The target was bacterial small ribosomal subunit protein uS17.

Target sequence: MEEQAVQKKKSKRSFVGIVTSDKMDKTIVVSVSTKKLHRLYKKYVTRVKKCKAHDETNSAHIGDRVRIVECRPLSREKCWRLAEIIEQAK

Starting minibinder sequence: GPEDEEEDEAELQQITENYLFEAEGLPEEEQEAAWRRFKEKIGEFRRRREERRRRAAEEEEEQQ

All structures here were predicted, and each verdict on binding was computed from those models rather than measured.

The first trial put glutamate in place of the binder's Leu20 and gave a poorer predicted binder than the starting design, which remained the reference. From helix 1, the leucine had rested against the target's strand residues Ser31, Ser33 and Val48. The variant could not be placed reliably on the target, probably because a carboxylate is costly to strip of water and makes a poor partner for valine.

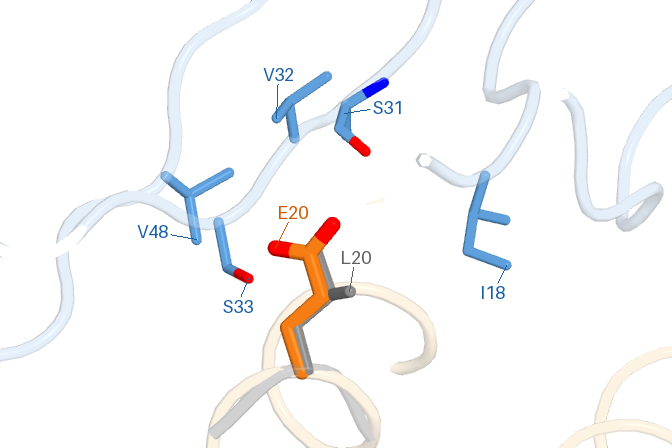
Glutamate (orange) in place of binder Leu20 (gray), overlaid on the earlier design's pose, with target Ser31, Ser33 and Val48 in blue. In every panel, a dashed line is a polar contact in that particular model; the discussion ignores those that don't recur across predictions.

With glutamate in place of Trp35, on binder helix 2, predicted binding was far weaker. The tryptophan had lain against target Ile18, Arg65 and Glu87 and hydrogen-bonded to Glu87, whereas the variant had no dependable binding mode. Glutamate might have paired with the arginine, but losing the broad ring and bringing a negative charge toward Glu87 likely outweighed that possibility.

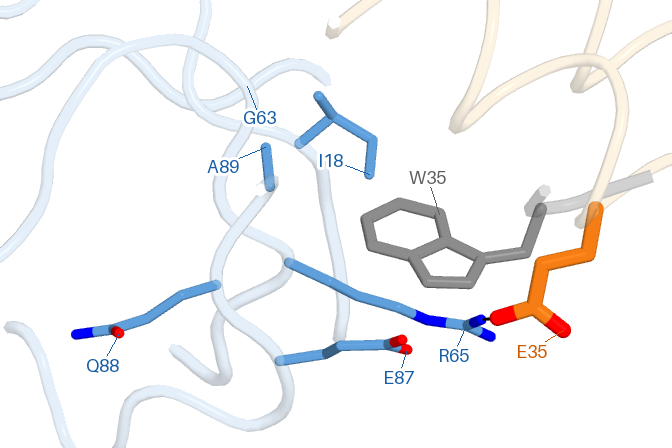
Glutamate in place of binder Trp35, with target Ile18, Arg65 and Glu87.

Arginine in place of the binder's Glu32 left predicted binding about the same, and the edit was not kept. The glutamate had sat near the like-charged target Glu87. Arginine removed that pairing but found no lasting partner, which suggested that the repulsion had cost little.

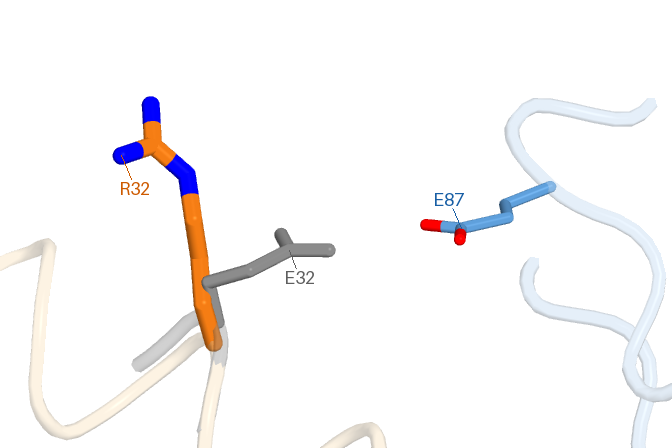
Arginine in place of binder Glu32, with target Glu87.

Isoleucine in place of Thr16, on binder helix 1, came out level in the prediction, so threonine stayed. Both side chains branch at the beta carbon, and both nestled against target Ile18 and Thr20. Elsewhere, binder Leu12 lost touch with target Thr20, and binder Glu17 with target Val48, which may have offset any benefit from the added hydrophobic surface.

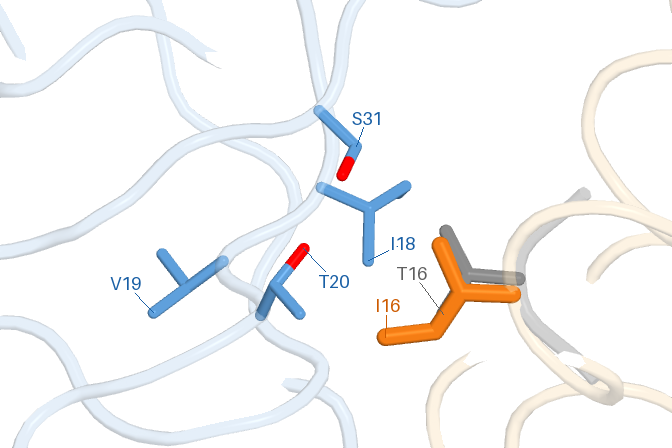
Isoleucine in place of binder Thr16, with target Ile18 and Thr20.

Arginine in place of the binder's Ile42 was predicted to impair binding severely. The isoleucine, on helix 2, had only grazed target Ala89, yet the variant had no convincing docked arrangement. So light a contact did not explain the loss. Possibly a long, charged side chain could not fit there without disturbing the interface or the binder's own fold.

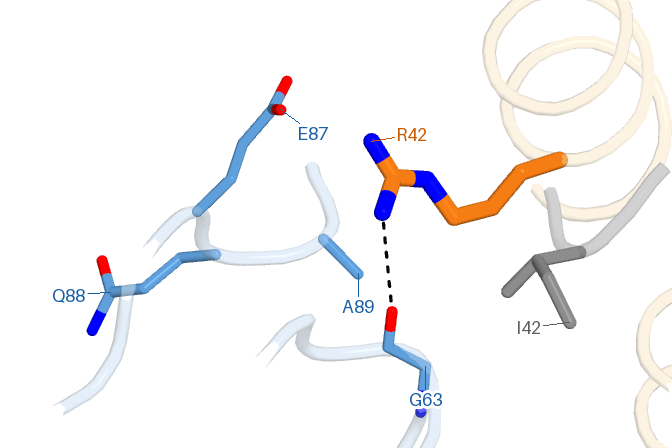
Arginine in place of binder Ile42, with target Gly63, Glu87 and Ala89.

Leucine in place of the binder's Phe45 made no appreciable difference to predicted binding and was set aside. The phenylalanine had just brushed Ile62 in a target loop, and the smaller leucine made no consistent contact. There was apparently little to lose.

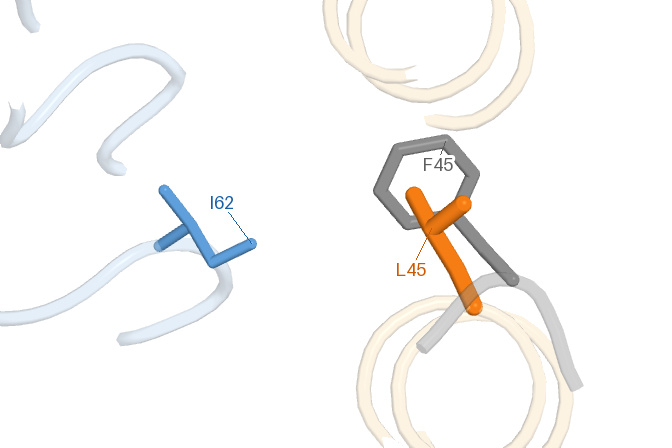
Leucine in place of binder Phe45, with target Ile62.

Histidine in place of the binder's Thr16 produced a far poorer predicted binder. Threonine had fitted against target Ile18 and Thr20, but with histidine the binder's placement became uncertain. Since isoleucine had been tolerated, the loss of the hydroxyl was an unlikely cause. More plausibly, the wide, polar ring did not suit a site that accepted compact, branched side chains.

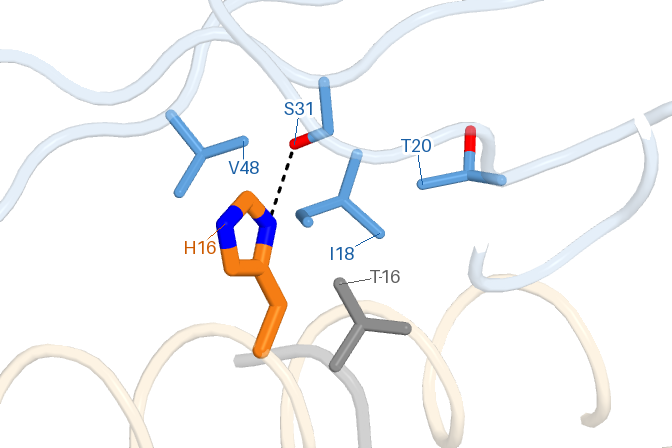
Histidine in place of binder Thr16, with target Ile18, Thr20 and Ser31.

The trial with histidine in place of the binder's Phe21 came out behind in the prediction. The phenyl ring had covered Thr46 and Val48 on a target strand, and no trustworthy complex emerged without it. Histidine is aromatic too, but it is smaller and more polar, so hydrophobic coverage was probably what mattered.

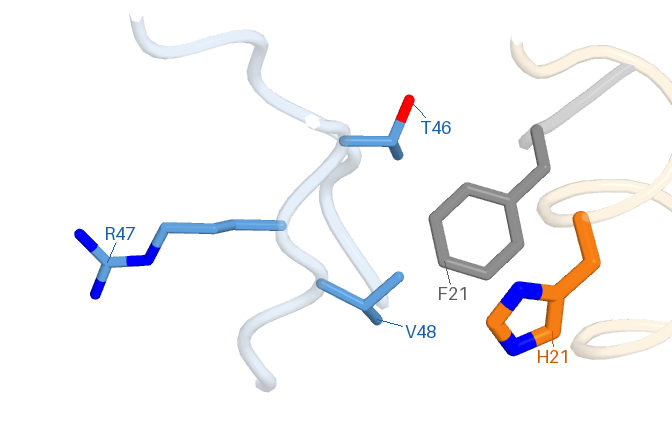
Histidine in place of binder Phe21, with target Thr46 and Val48.

Predicted binding was weaker with phenylalanine in place of the binder's Glu17. The glutamate had leaned on target Val48, while the variant's position on the target was unresolved. A hydrophobic ring would seem a natural partner for valine, so that contact offered no clear explanation, though the ring may have been too bulky.

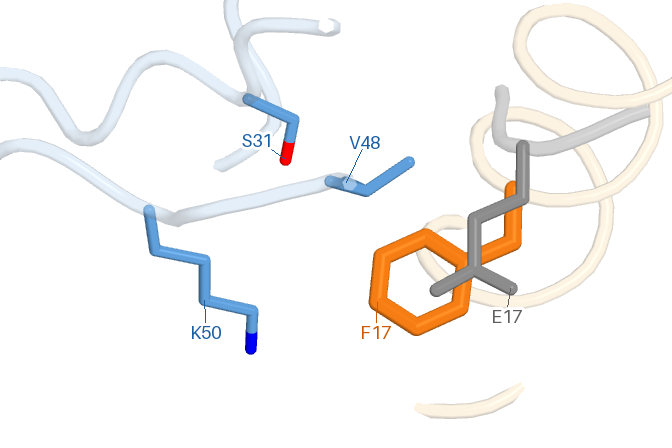
Phenylalanine in place of binder Glu17, with target Ser31, Val48 and Lys50.

Tyrosine in place of the binder's Trp35 made a better predicted binder, which replaced the starting design as the reference. Tyrosine preserved the packing against target Ile18, Arg65 and Glu87. Where tryptophan had hydrogen-bonded to Glu87, it bonded to the target backbone at Gly63, Arg65 and Glu87. A phenolic hydroxyl can both donate and accept hydrogen bonds, whereas the indole NH only donates. That versatility seemed to more than repay a lost hydrogen bond between binder Tyr19 and target Arg65.

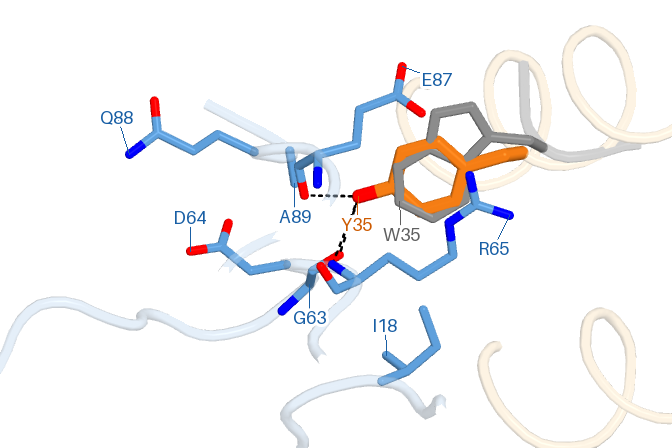
Tyrosine in place of binder Trp35, with target Ile18, Gly63, Arg65 and Glu87.

Tyrosine in place of the binder's Arg46 was predicted to impair binding relative to this new reference, and arginine was retained. The arginine had hydrogen-bonded to the backbone of target Ile62, while tyrosine merely lay against that residue. In this setting, the packing apparently did not make up for the missing bond.

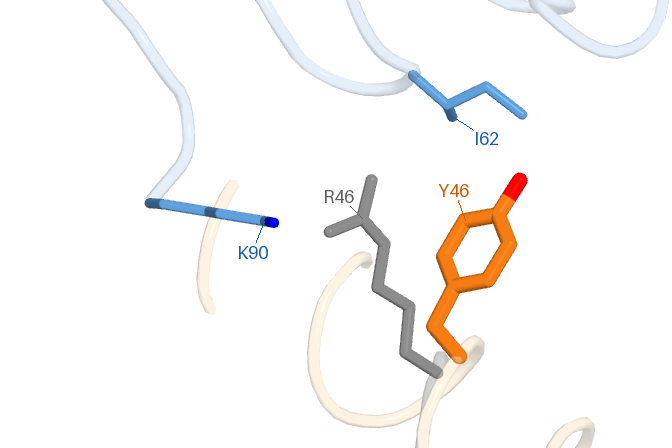
Tyrosine in place of binder Arg46, with target Ile62 and Lys90.

Tryptophan in place of the binder's Phe45 came out ahead in the prediction and was carried forward. In the reference, phenylalanine had no persistent contact with the target, but the larger indole settled against target Ile62. Reach was the likely reason, which also fitted the neutral result with the shorter leucine.

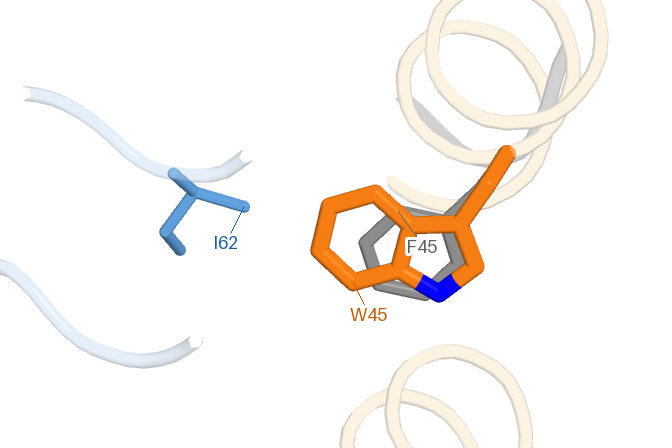
Tryptophan in place of binder Phe45, with target Ile62.

With tryptophan back in place of the binder's Tyr35, predicted binding was much weaker, so tyrosine stayed. Tryptophan still covered target Ile18, Arg65 and Glu87 and hydrogen-bonded to Glu87. It lacked the bonds that tyrosine made in this reference to the target backbone at Gly63, Arg65, Glu87 and Ala89, and binder Glu32 again came near the like charge of target Glu87. The reversal supported the idea that the hydroxyl's backbone bonds mattered more than ring size.

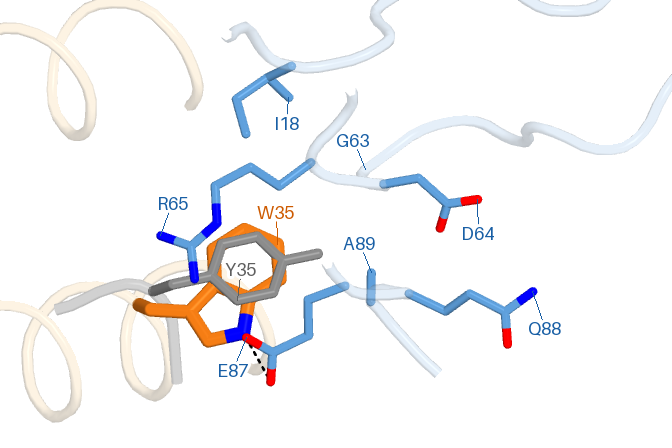
Tryptophan in place of binder Tyr35, with target Gly63, Arg65, Glu87 and Ala89.

Serine in place of the binder's Gln63 left predicted binding essentially unchanged and was not adopted. Neither side chain engaged the target in any sustained way from this position at the far end of helix 2.

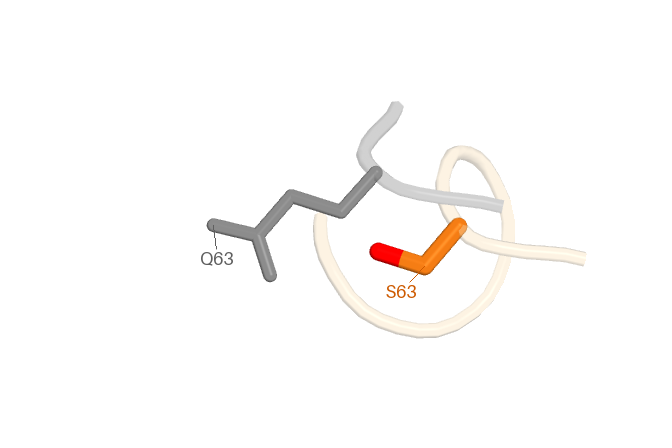
Serine in place of binder Gln63, with no target residue near enough to be drawn.

Tyrosine in place of the binder's Arg46, now tried alongside Trp45, was predicted to improve binding and became part of the reference. This time tyrosine kept the hydrogen bond that arginine had made to the backbone of target Ile62, and it also pressed against target Ile62 and Lys90. Binder Lys39 gained a hydrogen bond to the backbone of target Gln88. The only sequence difference from the earlier attempt was Trp45, so the neighbouring indole may have helped position the tyrosine or the target loop.

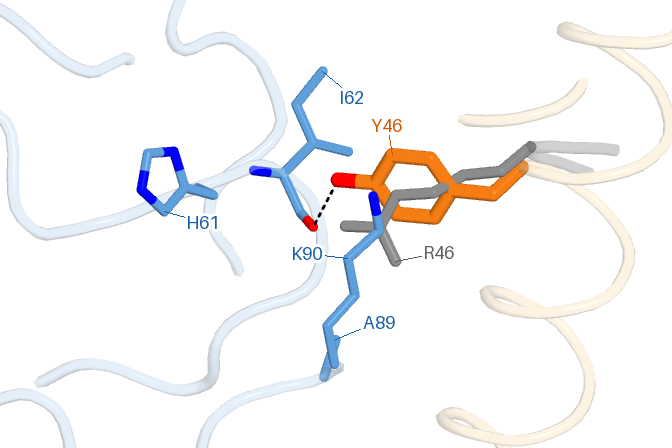
Tyrosine in place of binder Arg46, with target His61, Ile62, Ala89 and Lys90.

Arginine in place of the binder's Lys39 came out far behind in the prediction and was dropped. Lysine had rested on target Ala89 while bonding to the backbone of target Gln88. Arginine kept the packing, moved the backbone bond to Ala89 and formed a salt bridge with target Glu87, while binder Glu24 gained contact with target Thr46. These contacts looked favourable and did not account for so large a drop, although the bond to Gln88 may have been important.

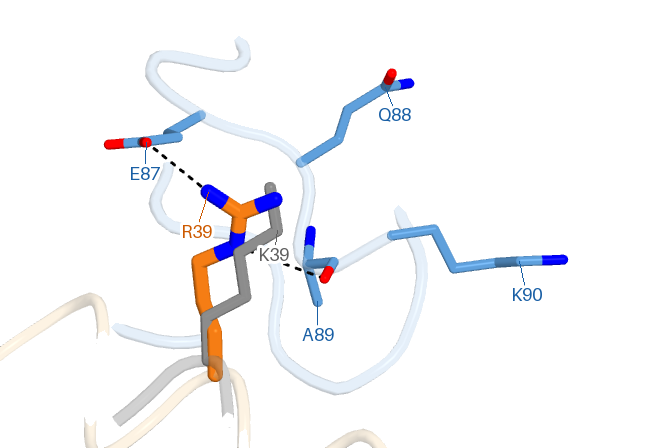
Arginine in place of binder Lys39, with target Glu87, Gln88 and Ala89.

The best design overall carried tyrosine in place of Trp35, tryptophan in place of Phe45 and tyrosine in place of Arg46. It was a far better predicted binder than the starting design, and its interface was modelled with confidence.

Final sequence: GPEDEEEDEAELQQITENYLFEAEGLPEEEQEAAYRRFKEKIGEWYRRREERRRRAAEEEEEQQ

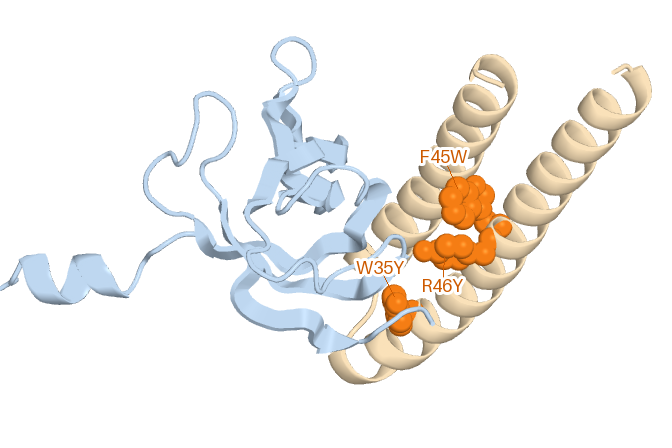
The whole final complex, with the target in pale blue, the binder in pale orange and the side chains that differ from the start as orange spheres.

On binder helix 1, the predictions favoured hydrophobic side chains against the target's strands: Leu20 over target Ser31 and Val48, and Phe21 over target Thr46 and Val48. At binder position 16, facing target Ile18 and Thr20, they accepted a compact, branched residue, either threonine or isoleucine.

On binder helix 2, they favoured aromatic rings that reached the target, including ones that could also bond to its backbone. Tyr35 did so around target Gly63 and Glu87, while Trp45 and Tyr46 shared target Ile62, with Tyr46 helping only once Trp45 was present. Lysine was preferred at binder position 39 and isoleucine at 42, and the edits tried at 32 and 63 mattered little.

The binder substitutions to avoid, by these predictions, were glutamate at 20 or 35, a return to tryptophan at 35, histidine at 16 or 21, phenylalanine at 17, and arginine at 39 or 42.